Antibody Fv design against a halobacterial output domain protein

The starting design is an antibody Fv that sits on its target, a halobacterial output domain-containing protein from Halobacteriales, through two heavy-chain loops. All structures and binding effects described here are computed, not measured.

Target: MDRQPTYDPTTDTYLTTFSPTDTAASIAVVAALTDVRHCSTTDLEPLYDGLDTDALDALVDGAGPSLEVRFSVDGFGVLVTSTGRIEVTPPE

Starting design: VH: EVQLQQSGADLVKPGASVKLSCTASGFTITLLVSHWVKQRPEQGLEWIGRIIALIGSTKYDPKFQGKATITTDTSSNTAYLQLSSLTSEDTAVYYCASQRVTKRSRILYWGQGTSVTVSS VL: DIQMTQSPASLSASVGETVTITCRASGNINNNLAWYQQKQGKSPQLLVYSASNLADGVPSRFSGSGSGTQYSLKINSLQPEDFGSYYCQHLYGYPATFGGGTKLEIK

The two are predicted to dock like this:
Amino acid sequence: MDRQPTYDPTTDTYLTTFSPTDTAASIAVVAALTDVRHCSTTDLEPLYDGLDTDALDALVDGAGPSLEVRFSVDGFGVLVTSTGRIEVTPPE
Amino acid sequence: EVQLQQSGADLVKPGASVKLSCTASGFTITLLVSHWVKQRPEQGLEWIGRIIALIGSTKYDPKFQGKATITTDTSSNTAYLQLSSLTSEDTAVYYCASQRVTKRSRILYWGQGTSVTVSS
Amino acid sequence: DIQMTQSPASLSASVGETVTITCRASGNINNNLAWYQQKQGKSPQLLVYSASNLADGVPSRFSGSGSGTQYSLKINSLQPEDFGSYYCQHLYGYPATFGGGTKLEIK
């Protein structure tokens, strides 16, 4: 169930979770974007071209429980937390 | 169940290059972290590097920068290790090993190894 | 980069004995440590992940412990099939280096 996002109409966001001990933040973000775009992982083009995946993973792995990182990928807004929460906002 | 099948033994001359393959079955290589490991005769394991096709990311041990090139071909579900400018120090067994991208704490799947012999 | 120092390099023990192999990391690896067994002529096989979790099918006489920079693999009641080489590896970032290995010989 961790790969099926939940839509929140109040904020126009798609919410998903991952376990930081099991999955790197960069992997979880790519999976979330794939799900929101309705792409299969085998058809995935790099959605994160402007994202430094090593830097993101180092931040999340080294952080305490209050870290939030916000950025954009292909017009999608992305929030990822050190506790394993991802919010994706579609482009306007 | 993931299974990794490696290419057969190679006998090569100094200065040449070789490209080793590791074909996965039972799971898409796109969702694996694919590692390569070197073991010289009577010696320990050396981590060479890894590739994650999903995010287009490669990492190498600095010892293998310029020596090793790791690639994937998702259409054939295969990871590759290319070794360049071979010397006798490259004579070893090379293993591919993988973990699922969602199980990053455990490298569970290992190929049978490929023997490379660099003859003078 | 984190280096793994594994000891002893070789060890002889009798069936039924208890042995301990240790690994020291040059920096904190936060329990991101794996142990492998490699029998002669075979591929390595995962024994322990995340410092203390046994991989599926591994006998309970194997146990991993430690934290920070110090980690151990313990084999209780050594069996003839435990003969072989053992390696630690850290998985706390890259390069994901191995320890030098321990060759376990049965007397």

Binder residues carry H: or L: for the heavy or light chain, and target residues have no prefix. Numbering is sequential along each chain.

In CDR-H2, H:Leu54 and H:Ile55 cover the target's helical Ile27 and Val30, the former also reaching Leu44 and the latter Tyr48 and Thr53. The backbone of H:Ile55 and H:Gly56 hydrogen-bonds to Tyr48, and H:Lys59 forms a salt bridge with Asp54. In CDR-H3, H:Val101 meets Ile27, while H:Lys103 and H:Arg104 pair backbone to backbone with Asp22 in a target loop. H:Arg104 also lies along Asp22 to Ala24, hydrogen-bonds to the Pro20 backbone and forms a salt bridge with Asp61.

The first variant, H:L54K, replaces the leucine resting on Ile27, Val30 and Leu44. It comes out far behind the start in the prediction. No reliable pose emerges, probably because this nonpolar patch offers nothing to offset burying a charge.

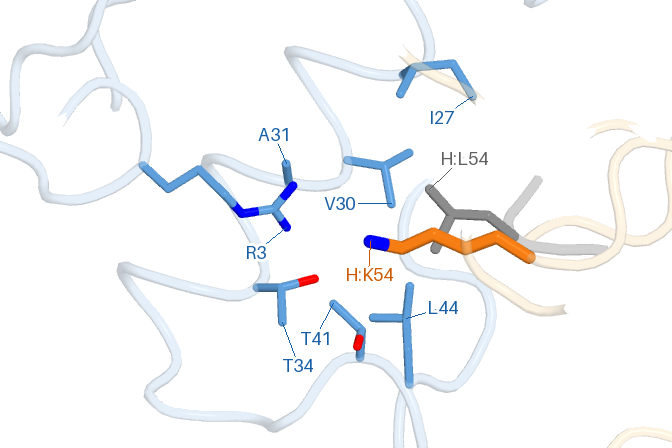
H:L54K laid onto the earlier pose near Ile27, Val30 and Leu44, with the old side chain gray, the new one orange and target residues blue. These views use one predicted model apiece and draw its polar contacts as dashes; the text counts only contacts that most of the models share.

H:G56R adds a side chain where glycine offers only a backbone hydrogen bond to Tyr48. The mutation is predicted to strengthen binding and is carried forward. The arginine lies against Tyr48 and forms a salt bridge with Glu45, so its long stem and charged tip both find partners, which likely explains the gain. Nearby, H:Ile55 leaves Thr53, H:Leu54 now touches Thr41 instead of Leu44 and bonds to Tyr48 through its backbone, and H:Arg104 picks up Thr21.

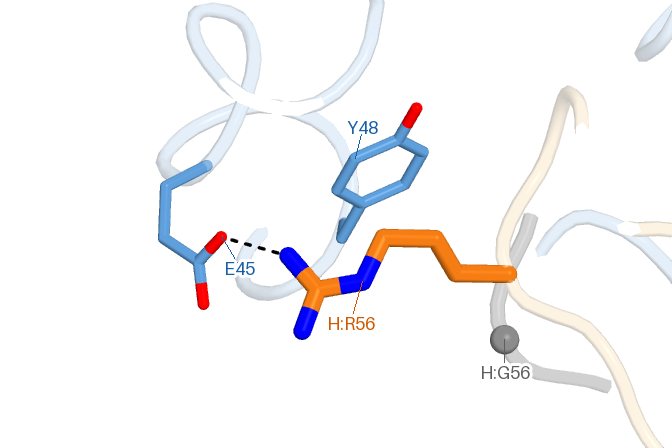
H:G56R with target Glu45 and Tyr48.

H:L54F/H:T102D/H:I107L changes the leucine on Ile27, Val30 and Thr41, a threonine that grazes Asp22 and Thr23, and an isoleucine with no lasting contact. The prediction puts it far behind the best design so far. It has no dependable pose. A bulkier ring or an acid near Asp22 could be responsible, but this variant cannot separate them.

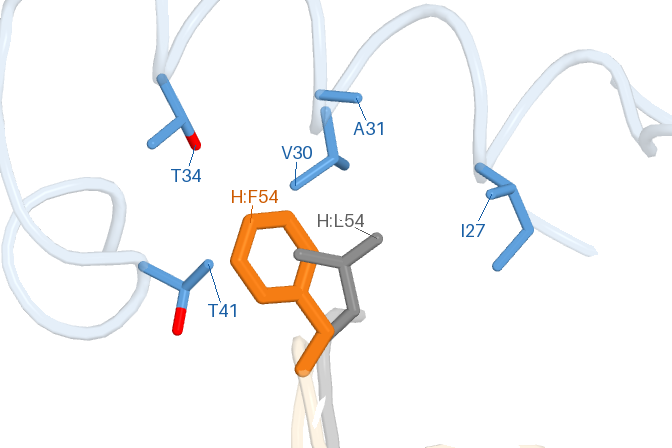
H:L54F laid onto the earlier pose, near Ile27, Val30, Ala31 and Thr41.

In H:I52P/H:I55L/H:R56S, the outgoing residues are an isoleucine brushing Ile27, another on Ile27 and Val30, and the arginine on Glu45 and Tyr48. Predicted binding weakens. H:Leu55 keeps its predecessor's contacts and adds Tyr48 and Thr53, but proline and serine make no steady contact, and H:Arg104 leaves Thr21. Losing the Glu45 salt bridge is a plausible cause, though proline may also distort the loop.

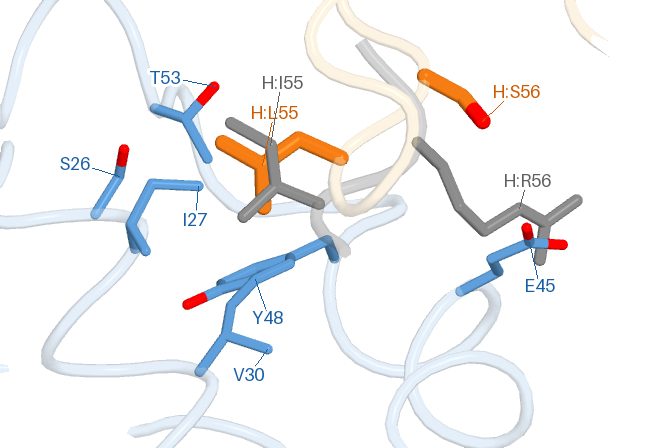
H:I55L/H:R56S with Ile27, Val30, Glu45, Tyr48 and Thr53.

H:A53Y/H:L54G/H:T102R alters an alanine that makes no steady contact, the leucine on the Ile27 patch and the threonine at the edge of Asp22 and Thr23. This variant falls far behind in the prediction, with no trustworthy placement. Glycine removes the side chain covering the patch, a likely cost, although the two larger residues may contribute.

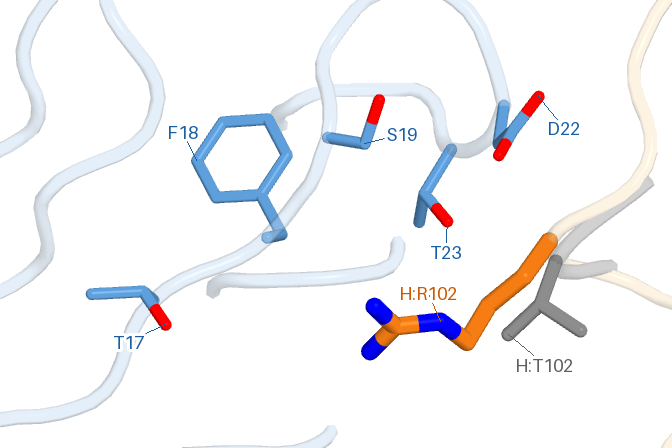
H:T102R laid onto the earlier pose, near Ser19, Asp22 and Thr23.

H:L54H/H:I55V/H:K59S replaces both CDR-H2 residues on Ile27 and Val30, along with the lysine paired with Asp54. Binding is predicted to be much weaker, and the model cannot settle on a pose. A more polar residue, a shorter one and a lost charge could each take away part of the loop's hold.

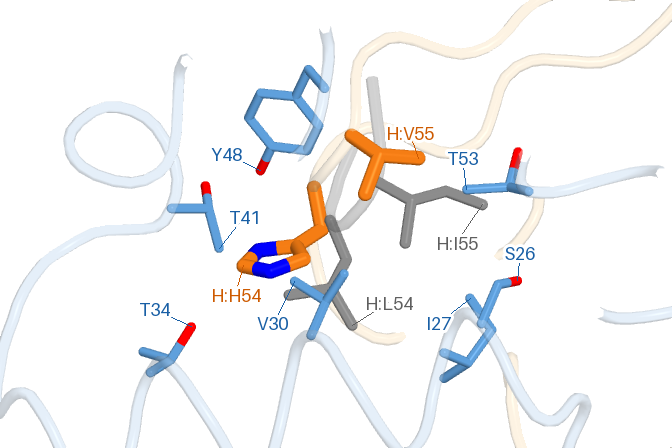
H:L54H/H:I55V laid onto the earlier pose, near Ile27, Val30, Tyr48 and Thr53.

H:L54F now appears alone, exchanging the leucine on Ile27, Val30 and Thr41 for an aromatic ring. It comes out far behind in the prediction, again without a reliable pose. In this background the mutation is therefore enough to unsettle the modelled complex. Phenylalanine is nonpolar like leucine, so shape is the likelier difficulty.

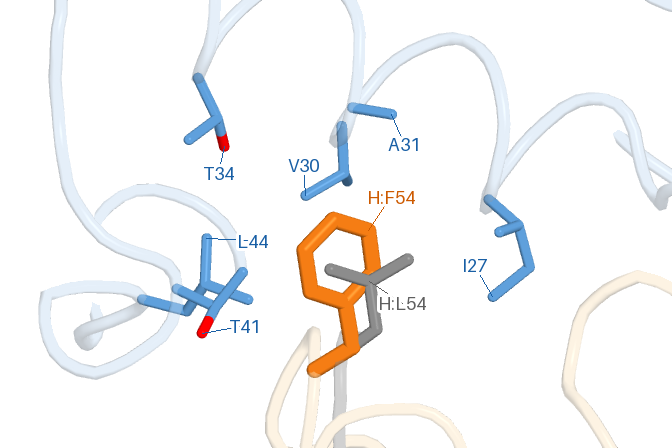
H:L54F with Ile27, Val30, Ala31, Thr41 and Leu44.

H:L54Y/H:V101N/H:R104L changes the same leucine, the valine on Ile27, and the arginine that spans Thr21 to Ala24 and pairs with Asp61. The result is a large predicted loss of binding. No convincing pose remains. Adding polar groups beside Ile27 while removing the partner of Asp61 may disturb both loops at once.

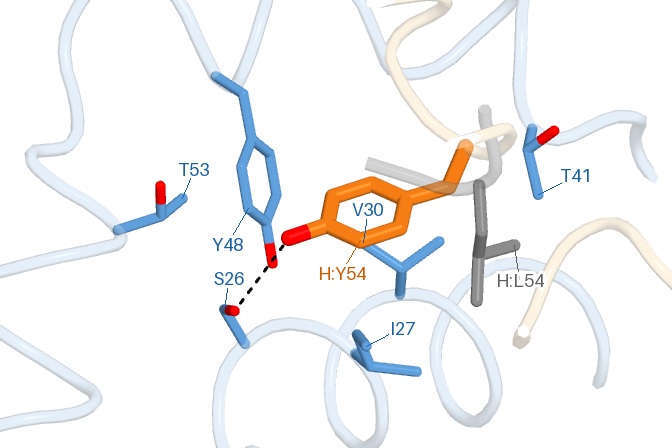
H:L54Y with Ile27, Val30, Thr41 and Tyr48.

H:V33T/H:L54F/L:N32R combines the ring in place of the leucine on Ile27, Val30 and Thr41 with mutations in CDR-H1 and CDR-L1, where neither old residue steadily touches the target. It comes out ahead in the prediction, and all three mutations are kept. H:Phe54 covers Ile27, Val30 and Ala31 and retains the backbone bond to Tyr48. L:Arg32 just reaches Pro20 and Asp61, while H:Thr33 stays out of contact. H:Ser105 gains a hydrogen bond to the Thr21 backbone as H:Arg104 leaves that residue. Since H:L54F alone is predicted to weaken binding, one or both companions evidently change its effect. Threonine might adjust the loop's support, or arginine might steady the pose near Asp61, but neither is isolated.

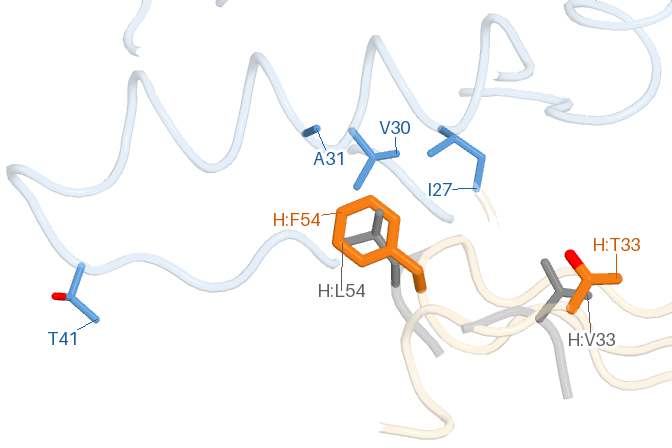
H:L54F/H:V33T with Ile27, Val30, Ala31 and Thr41.

H:I55M replaces an isoleucine that now sits against Ser26, Ile27, Val30 and Thr53. The mutation is predicted to weaken binding. Methionine trades Thr53 for Tyr48. Elsewhere, H:Lys59 no longer lies against Asp54, and a salt bridge from H:Arg50 to that aspartate disappears. The flexible, unbranched chain may seat the loop less well on this side.

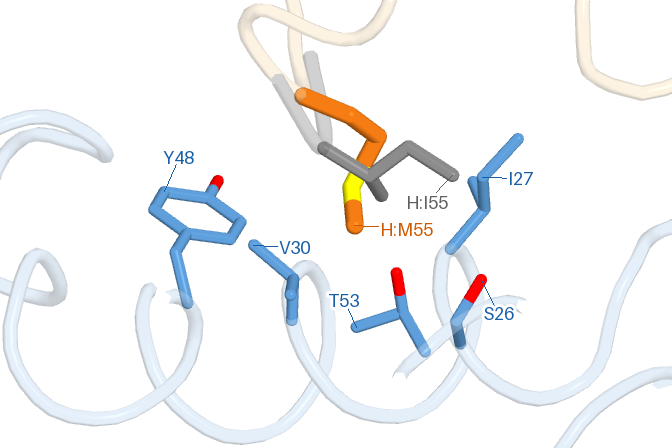
H:I55M with Ser26, Ile27, Val30, Tyr48 and Thr53.

H:T28S/H:T102D/H:S105G changes a threonine without steady contact, another now resting on Met1, and the serine bonded to the Thr21 backbone. In the prediction it lands far behind. H:Ser28 stays clear of the target, H:Asp102 only skims Asp22 and Thr23, and glycine loses the Thr21 bond. The H:Arg50 bridge to Asp54 also goes. A looser CDR-H3 is one possible explanation.

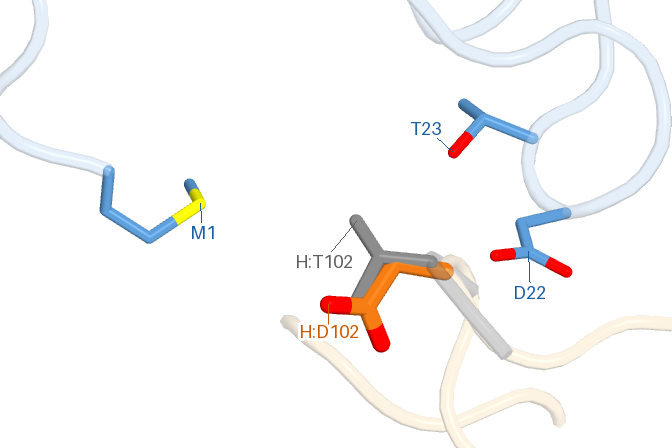
H:T102D with Met1, Asp22 and Thr23.

H:F54M/H:K103N/H:R104I replaces the ring on Ile27, Val30 and Ala31 and the two residues paired with the Asp22 backbone, including the arginine that reaches Pro20 and Asp61. Predicted binding drops sharply. Methionine reproduces the ring's contacts and the backbone pairing survives, but isoleucine, lying along Thr21 to Thr23, supplies neither the Pro20 hydrogen bond nor the Asp61 salt bridge. The links from H:Ser105 to Thr21 and H:Arg50 to Asp54 also vanish. These polar losses suggest that backbone pairing needs side-chain support, though no mutation is isolated.

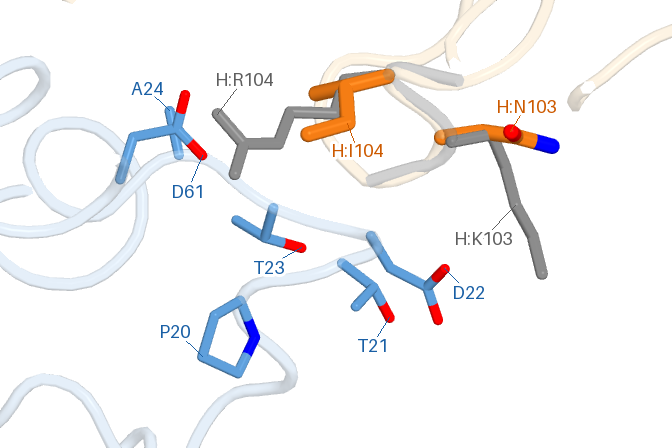
H:R104I/H:K103N with Pro20 through Ala24 and Asp61.

H:T28S/H:Q99N/H:T102D alters two residues with no steady target contact and the threonine on Met1. This combination is predicted to strengthen binding and becomes the best design so far. H:Asp102 stays on Met1, the other two remain off the target, and L:Tyr92 in CDR-L3 gains a hydrogen bond to the Asp61 backbone. The contacts at the mutated positions do not explain the gain. H:T28S and H:T102D also appeared with H:S105G, so the contrast points to keeping the serine, adding H:Asn99, or both.

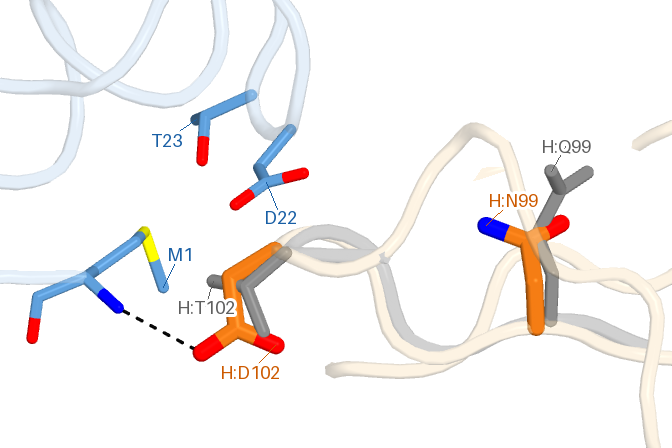
H:T102D/H:Q99N with Met1, Asp22 and Thr23.

H:F54L/H:R56G/H:N99Q restores three starting residues, removing the ring on Ile27, Val30 and Ala31, the arginine on Glu45 and Tyr48, and an asparagine without steady contact. It comes out far behind in the prediction. Leucine touches Thr41 instead of Ala31, glycine offers only a backbone bond to Tyr48, and glutamine stays off the target. The missing Glu45 bridge probably contributes, in line with the earlier effect of H:G56R alone.

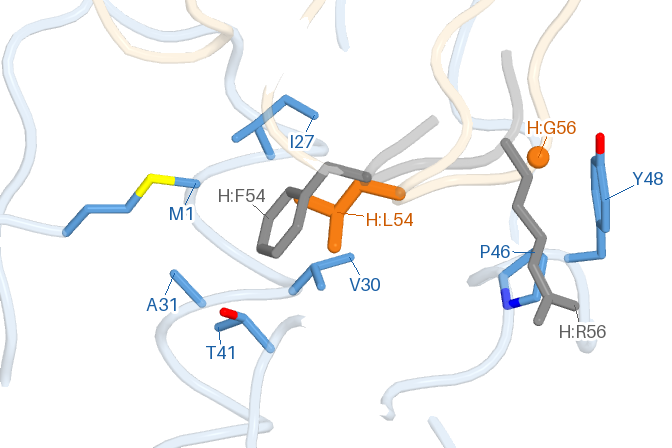
H:F54L/H:R56G with Ile27, Val30, Ala31, Thr41 and Tyr48.

H:R56Y/H:V101K/L:R32S replaces the arginine on Glu45 and Tyr48, the valine on Ile27, and the light-chain arginine, which by now forms a salt bridge with Asp61. The variant is predicted to weaken binding greatly. It yields no reliable pose, plausibly because two acids lose partners while a charge arrives beside nonpolar Ile27.

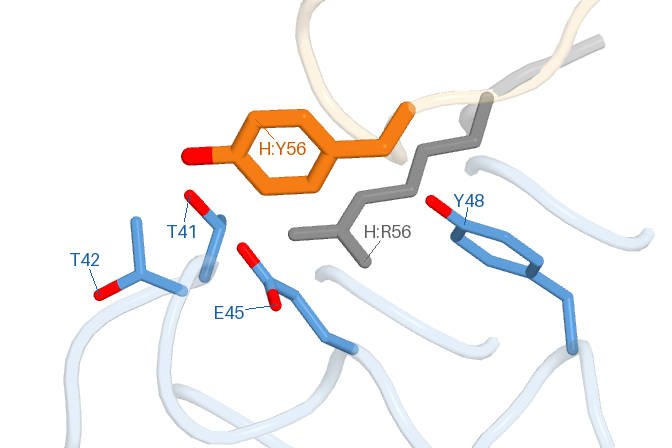
H:R56Y with Thr41, Thr42, Glu45 and Tyr48.

H:I52S puts a small polar residue in place of an isoleucine now resting on Ile27. It comes out about level in the prediction and is not carried forward. Serine makes only glancing contact with Ile27, and H:Ile55 loses Val30. The position appears peripheral enough to tolerate less bulk.

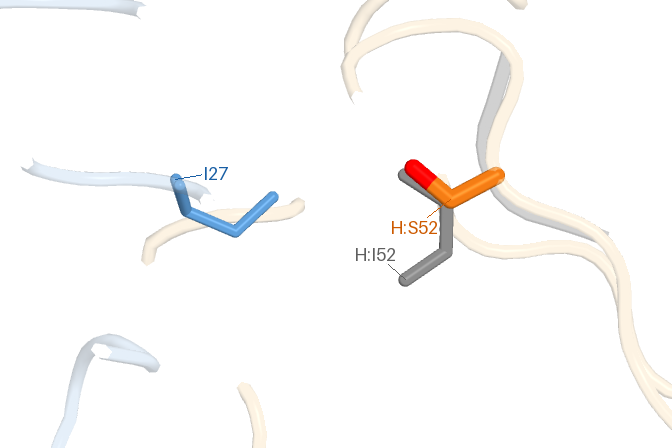
H:I52S with Ile27.

The best design overall carries H:T28S/H:V33T/H:L54F/H:G56R/H:Q99N/H:T102D/L:N32R. It comes out far ahead of the start in the prediction, with a confidently modelled interface.

Final design: VH: EVQLQQSGADLVKPGASVKLSCTASGFSITLLTSHWVKQRPEQGLEWIGRIIAFIRSTKYDPKFQGKATITTDTSSNTAYLQLSSLTSEDTAVYYCASNRVDKRSRILYWGQGTSVTVSS VL: DIQMTQSPASLSASVGETVTITCRASGNINNRLAWYQQKQGKSPQLLVYSASNLADGVPSRFSGSGSGTQYSLKINSLQPEDFGSYYCQHLYGYPATFGGGTKLEIK

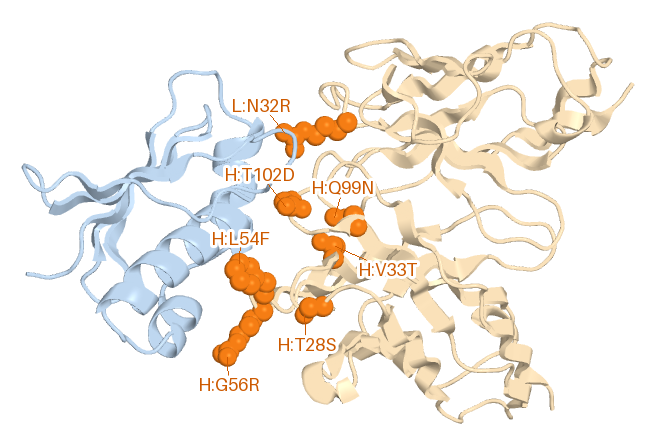
The final complex, with the target pale blue, the binder pale orange and side chains that differ from the start as orange spheres.

The predictions favor a nonpolar center with basic residues around it. Ile27 and Val30 call for hydrophobic cover from positions H:54 and H:55, with H:Val101 alongside. Isoleucine is preferred to methionine at H:55, and phenylalanine at H:54 is favored only in designs that also carry H:Thr33 and L:Arg32. At the acidic rim, arginine at H:56, facing Glu45 and Tyr48, is the one gain shown by a single mutation. H:Lys59 against Asp54, and H:Arg104 and L:Arg32 against Asp61, look worth keeping, although their support comes from combined mutations. So do the CDR-H3 backbone pairing with Asp22 and the H:Ser105 hydrogen bond to Thr21, whereas H:52 has room to vary. The predictions argue against putting charge on the Ile27 patch, stripping its hydrophobic cover, or leaving the surrounding acids without partners.